Student: The target is a STAS/SEC14 domain-containing protein from Winogradskyella, with this sequence: MRDLLTFDFCQMEIYDNHIITTINDGEHIVVEQHKVLLDVAQTYFKNSNFFYLSNRINSYSLDPKVYYQVSKIENLVGLAIISDNNKAIGNAQIEKLFYNKPYKIFSNMKEAIEWGNDIINNT

The starting minibinder has this sequence: MSEKLKELLELAKRLAPQDSDFKGPFAAAAIMLAETEEEFREFLKAAGLYTESEQKELIKEYREVKAEQ

Computed backbone of the complex, before any changes:
């Protein structure tokens, strides 16, 4: 882990080629995540590709329009959702329709990291 | 109906009968994905999840959202 960033709505763990984000319980995510993620991408991944993992251990809501903005981050090459909760998985399936890049749902963080590394190595 | 909206409709028919909490998220997603009001109306009717009163309120919301764009 290169860094741990704490924001008022989430924590982000920064690694060499990926970010793991945990959204706080009860949050309502609209545009702020894309602005924070853009700043993080520019600070830590300015000249390299990365993938993003959402560790959905908490209950929160997200406006799918956020994914239109997240899709515009050119060096973000893939997005994974990690959950074993049926409601969280169902919401992720809806959100997938708004994202133009590789997007996949996992029940296991290790498998999600392996998937993201495969994308990086094949891009 | 566009391919993305057809995919949403298929998903709605699978998930929303199991958990009515999805009615709101599916409507919000459909407002974003529909290219025309006619397409949105087709979604609301085909989904079978919304009363006539709910459809009227959702069409009003669709118009408000699209007017802001």
């Amino acid at each position: 882990m290169r860094d741990l960033l704490t924001f008022d709505f989430c924590q982000m763990e920064i690694y060499d080629n990926h970010i793991i984000t945990t959204i706080n319980d009860g949050e309502h995510i609209v545009v702020e995540q894309h602005k924070v993620l853009l700043d993080v991408a520019q600070t830590y991944f300015k000249n390299s590709n990365f993938f993003y993992l959402s560790n959905r251990i908490n209950s929160y809501s997200l406006d799918p329009k956020v994914y239109y903005q997240v899709s515009k981050i050119e060096n973000l090459v893939g997005l994974a959702i990690i959950s074993d909760n049926n409601k969280a998985i169902g919401n992720a399936q809806i959100e997938k329709l708004f994202y133009n890049k590789p997007y996949k749902i996992f029940s296991n963080m290790k498998e999600a990291i392996e998937w993201g590394n495969d994308i990086i190595n094949n891009t | 109906m566009s391919e993305k909206l057809k995919e949403l409709l298929e998903l709605a028919k699978r998930l929303a009968p199991q958990d009515s909490d999805f009615k709101g998220p599916f409507a919000a997603a459909a407002i974003m994905l529909a290219e025309t009001e006619e397409e949105f109306r087709e979604f609301l009717k085909a989904a079978g999840l919304y009363t006539e009163s709910e459809q009227k309120e959702l069409i009003k919301e669709y118009r408000e959202v699209k007017a802001e764009q």

Where do they meet?

Tutor: On a mostly helical patch of the target. From binder helix 1, E7 and L8 lie against target L97, L11 against target Q93 and I94, and L15 against target G90, while binder K4 hydrogen-bonds to the backbone of target L97. Binder D19, in a loop, and D21, in helix 2, form salt bridges with target K87. Further along helix 2, F22 meets target K87, G90 and N91, and F26 meets target I94. Binder A29, M32 and L33 gather around target F98.

These structures and all the binding outcomes are predictions, with no measurements behind them. Each step makes a swap in the parent, meaning the best design so far.

Student: Take E to R at position 57. Is that variant predicted to be worse at binding than the parent?

Tutor: No, they're comparable in the prediction, and the parent stays. This position in binder helix 4 has no lasting contact with the target as either glutamate or arginine, which probably explains why reversing its charge matters so little.

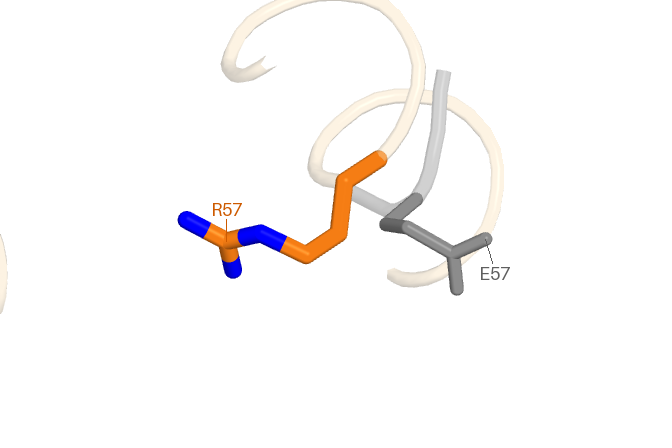
E to R at binder position 57, with no target residue near enough to draw; close-ups show the old side chain in gray, the new one in orange and target residues in blue. In every panel, a dashed line is a polar contact in that particular model; the description keeps to bonds found in a majority of the models.

Student: Is L to A at position 33 worth pursuing for binding?

Tutor: No, it's predicted to bind far worse, so leucine stays. In helix 2, binder L33 rests against target L97 and F98. With alanine, the binder has no reliable placement on the target. A lone methyl group probably cannot fill the space between those hydrophobic side chains.

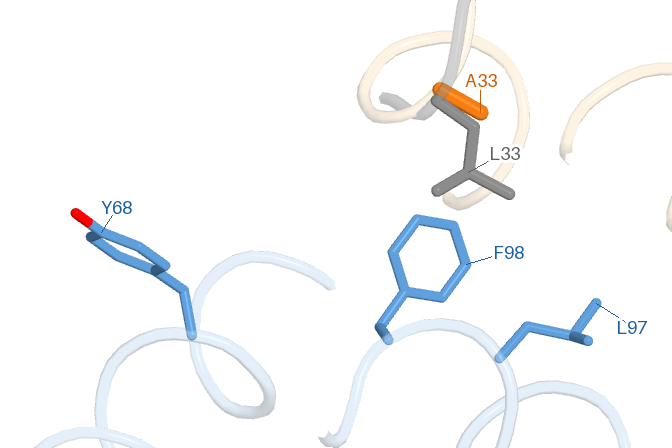
L to A at binder position 33, with target Y68, L97 and F98.

Student: Does D to K at position 21 make a stronger binder?

Tutor: No, the prediction is a much weaker one, and the swap is dropped. Binder D21 pairs its negative charge with target K87, whereas the lysine variant yields no trustworthy bound arrangement. The likely cause is that an attraction gives way to two positive charges facing each other.

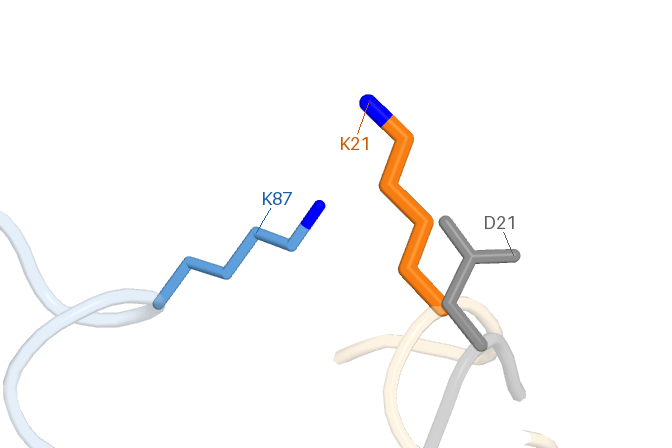
D to K at binder position 21, with target K87.

Student: Could A to L at position 29 give the binder a tighter hold?

Tutor: No, the modelled hold is far looser, so alanine remains. Binder A29 sits on helix 2 against target F98, and with leucine it becomes uncertain how the proteins fit together. Leucine is chemically suited to an aromatic neighbor, so the trouble is presumably a lack of room.

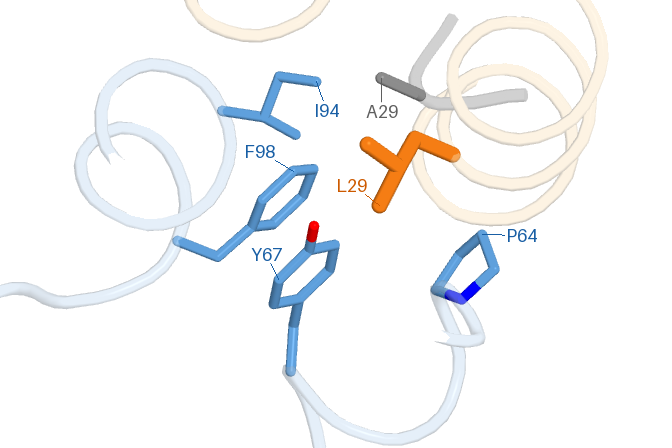
A to L at binder position 29, with target P64, Y67, I94 and F98.

Student: Does M to L at position 32 make the binder stickier to the target?

Tutor: Yes, it's predicted to be stickier, and it becomes the parent. Binder M32, in helix 2, touches target K65 and F98. Leucine keeps both and adds target P64, while binder K4 now also leans on target L97. Being branched and less flexible than methionine, leucine may sit more snugly between the proline and phenylalanine rings.

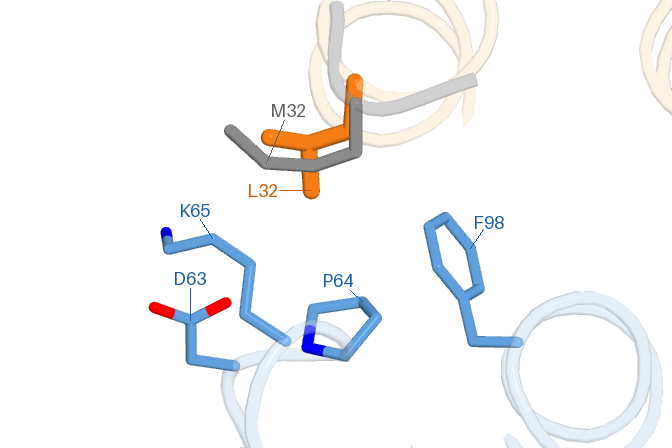
M to L at binder position 32, with target D63, P64, K65 and F98.

Student: Does A to Q at position 29 disrupt association with the target?

Tutor: Yes, the computed association is severely disrupted, and the parent stays. Alanine fits against target F98, but glutamine leaves the binder without a dependable docking position. A polar and a nonpolar replacement have now both fared badly, which suggests that their extra size is the problem.

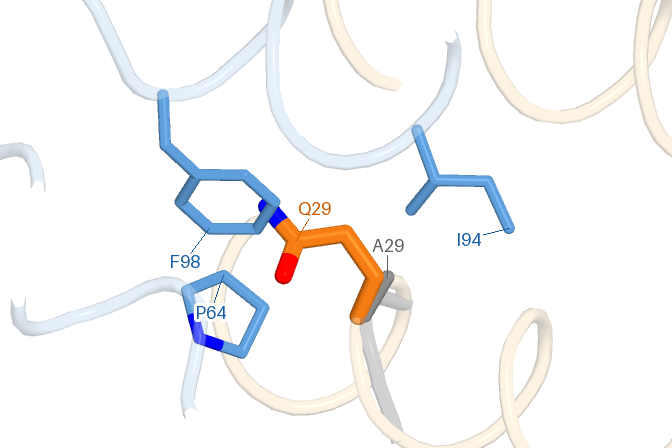
A to Q at binder position 29, laid onto the parent's pose, with target P64, I94 and F98.

Student: With F to I at position 26, is binding expected to be worse than the parent's?

Tutor: No, it's expected to be better, so I26 joins L32 in the new parent. Binder F26, in helix 2, presses against target I94, while isoleucine only grazes it. Meanwhile, binder L15 gains contact with that same target residue. Removing the bulky ring may let the neighboring helix settle closer, though the contacts at position 26 alone don't explain the gain.

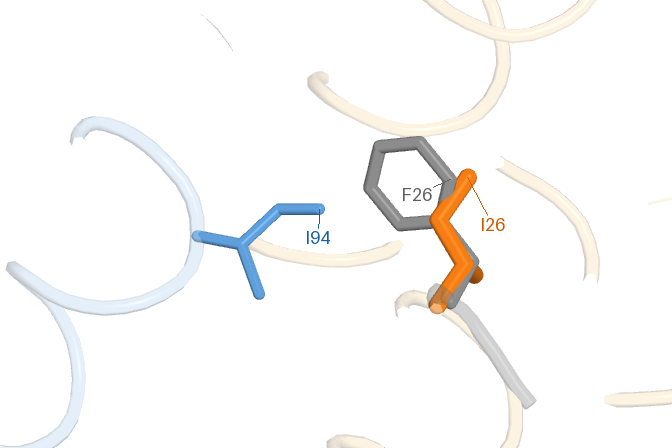
F to I at binder position 26, with target I94.

Student: Is the variant with L to V at position 32 worth pursuing?

Tutor: No, its predicted binding is worse, and leucine is kept. Valine still meets target K65 and F98 but loses P64, and binder K4 and L33 no longer nestle against target L97. Valine is hydrophobic too, but it is a carbon shorter and probably lacks the reach.

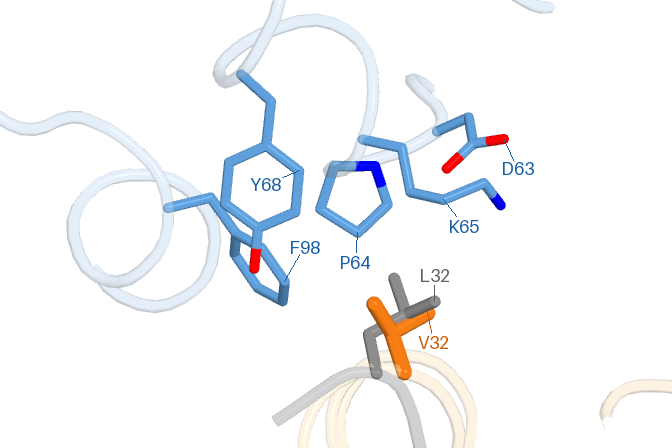
L to V at binder position 32, with target D63, P64, K65, Y68 and F98.

Student: Is the binder stronger with E to Q at position 7?

Tutor: No, it's modelled as binding about as well, so the parent is unchanged. Either side chain lies along target L97 from binder helix 1. The two have nearly the same shape, and a contact with leucine probably depends on their carbon stems more than on charge.

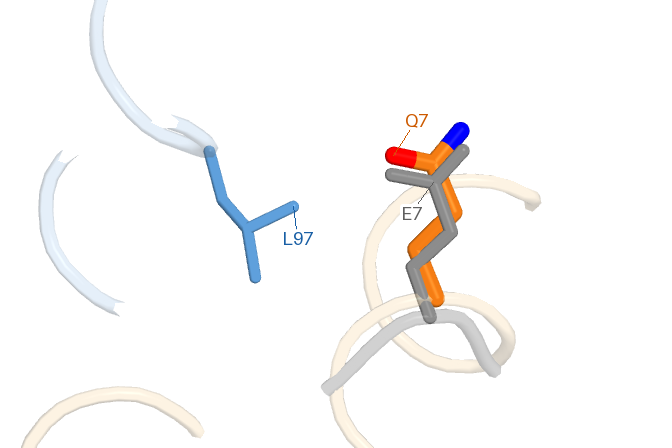
E to Q at binder position 7, with target L97.

Student: Could F to L at position 40 tighten the hold on the target?

Tutor: No, the predicted hold stays similar, and phenylalanine remains. Neither residue engages the target consistently from this spot in binder helix 3. The binder seems to tolerate a smaller hydrophobic side chain here.

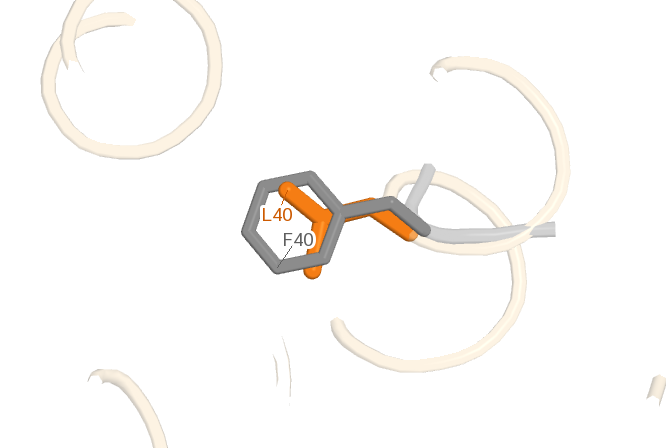
F to L at binder position 40, with no target residue close enough to show.

Student: Does E to D at position 52 make it stickier?

Tutor: No, it's computed to be about equally sticky, so the swap isn't carried forward. Aspartate shortens the side chain and keeps the negative charge. Neither version makes a persistent target contact from binder helix 4, so the interface probably feels little difference.

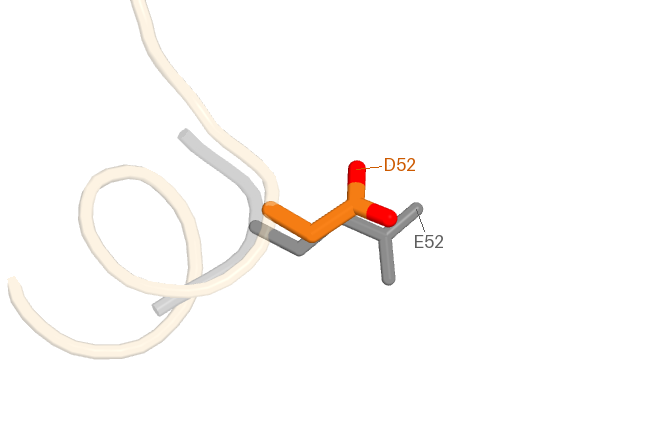
E to D at binder position 52, with no target residue within drawing range.

Student: Does L to Q at position 8 disrupt the association?

Tutor: Yes, the predicted association is weakened, and leucine stays. Glutamine in binder helix 1 still touches target L97, as leucine does, although binder K4 loses its packing there. A polar amide is probably a poorer partner for that greasy side chain. A contact can survive a swap and still be worth less.

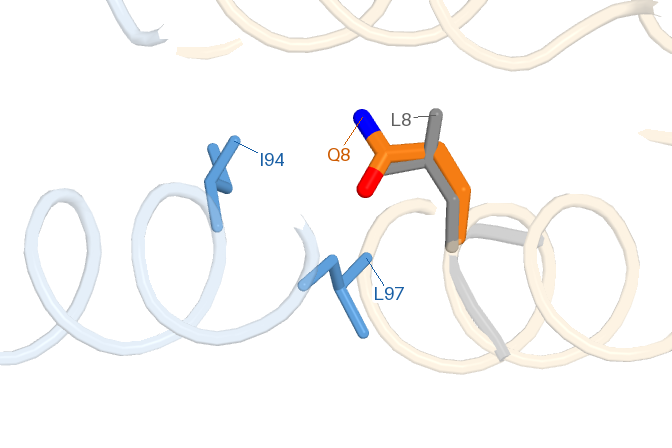
L to Q at binder position 8, with target I94 and L97.

Student: Is the variant with R to Y at position 14 predicted to bind worse than the parent?

Tutor: No, the predictions are comparable, and the parent stands. From binder helix 1, arginine and tyrosine each just brush target Q93, so the ring seems to find little to use. Binder L33 also loses contact with target L97, at no evident cost.

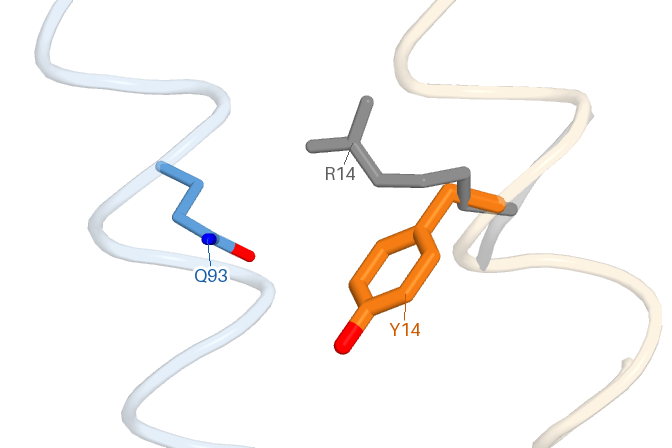
R to Y at binder position 14, with target Q93.

Student: Is L to I at position 11 worth pursuing?

Tutor: Not for binding, which is predicted to be about unchanged, so leucine is retained. Binder L11, in helix 1, covers target Q93 and I94. Isoleucine meets target L97 instead, and binder R14 gains a hydrogen bond to target Q93. The gains and losses may roughly cancel.

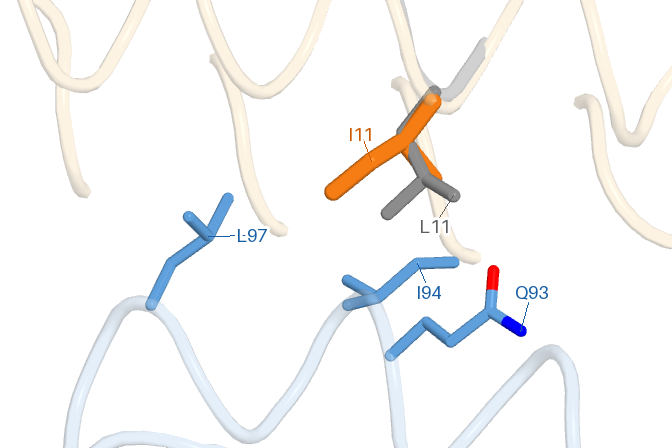
L to I at binder position 11, with target Q93, I94 and L97.

Student: Does E to A at position 10 give a stronger binder?

Tutor: No, it's expected to bind about as well, and the parent stays. This position in binder helix 1 has no stable target contact before or after. The packing of binder K4 against target L97 disappears, which suggests that this packing contributes little.

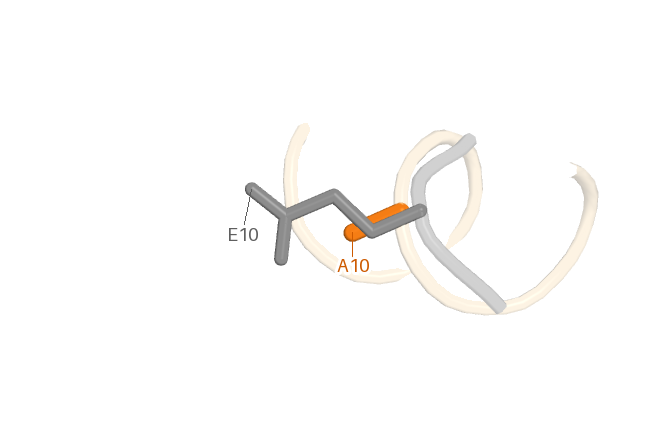
E to A at binder position 10, with no target residue near enough to appear.

Student: Could L to F at position 32 give a tighter hold?

Tutor: No, the computed hold is looser, so the parent keeps leucine. Phenylalanine touches target K65 and F98 but gives up P64. Methionine and valine miss that proline too, so leucine's advantage probably comes from its shape, which extra bulk cannot replace.

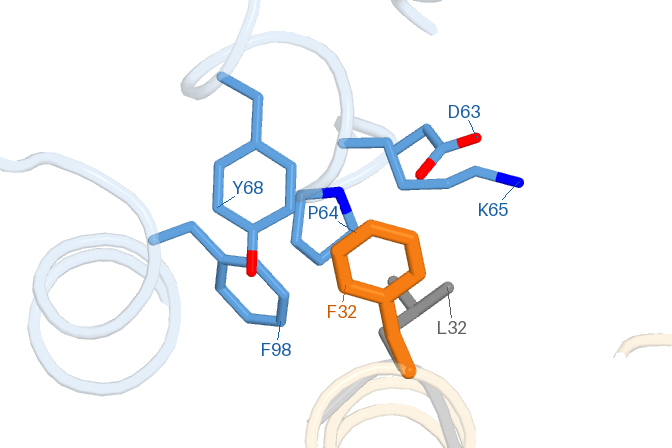
L to F at binder position 32, with target D63, P64, K65, Y68 and F98.

Student: Does L to A at position 15 make the binder stickier?

Tutor: No, it's predicted to be far less sticky, and the swap is dropped. Binder L15 reaches from helix 1 to target G90 and I94. Alanine keeps neither contact, and the salt bridge from binder D19 to target K87 goes too. Glycine has no side chain, so leucine probably fills the hollow over target G90, and may also steady the nearby binder loop.

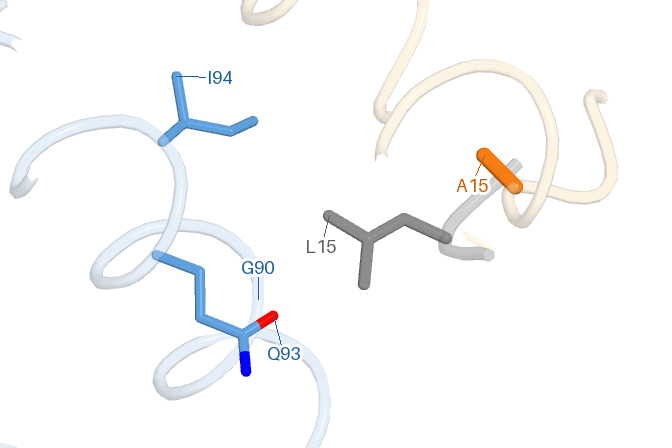
L to A at binder position 15, with target G90, Q93 and I94.

Student: Does A to Y at position 28 disrupt association with the target?

Tutor: No, the modelled association is promoted, and this variant becomes the parent. Binder A28, in helix 2, makes no regular contact with the target. Tyrosine lies against target D63 and P64 and hydrogen-bonds to target D63 and K65. Its long ring and polar hydroxyl appear to suit a surface that alanine cannot reach, outweighing the lost packing of binder K4 against target L97.

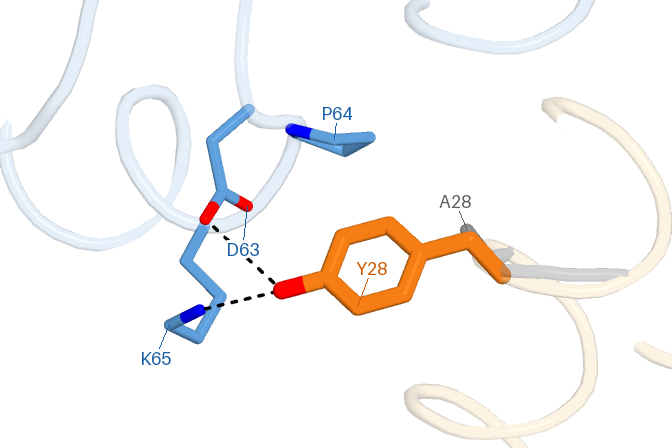
A to Y at binder position 28, with target D63, P64 and K65.

Student: Which design is the best overall?

Tutor: The one combining M to L at position 32, F to I at position 26 and A to Y at position 28. It is predicted to bind far better than the start, and its interface is modelled with confidence. Its sequence is: MSEKLKELLELAKRLAPQDSDFKGPIAYAAILLAETEEEFREFLKAAGLYTESEQKELIKEYREVKAEQ

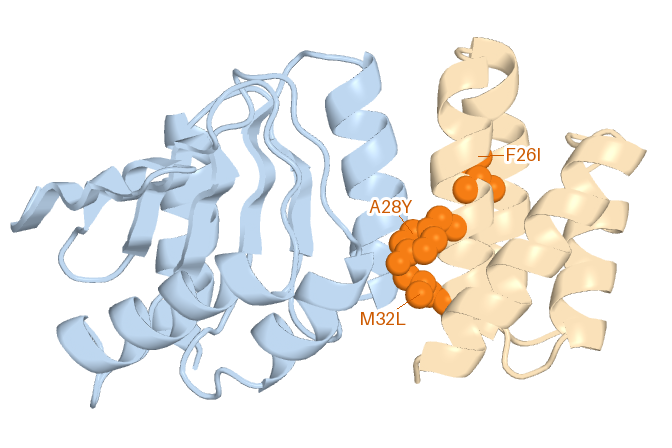
The whole final complex, with the target in pale blue, the binder in pale orange and the side chains that differ from the start as orange spheres.

Student: So what does this target want from a binder?

Tutor: The predictions favor well-fitted hydrophobic side chains over target G90, I94, L97 and F98. On the binder, that means leucines at 8, 15 and 33, a small alanine at 29, and a leucine at 32 that also reaches target P64. Binder position 26 does better with isoleucine than phenylalanine, and position 11 accepts leucine or isoleucine.

Around that center, they favor aspartate at binder position 21, facing target K87, and tyrosine at 28, facing target D63, P64 and K65. Binder K4, D19 and F22 also belong to the interface, though no step tests them. The swaps at binder positions 7, 10, 14, 40, 52 and 57 make little difference.

The predictions argue against trimming binder L15 or L33 to alanine, enlarging A29, putting a positive charge at 21, making position 8 polar, or replacing L32 with the shorter valine or the bulkier phenylalanine.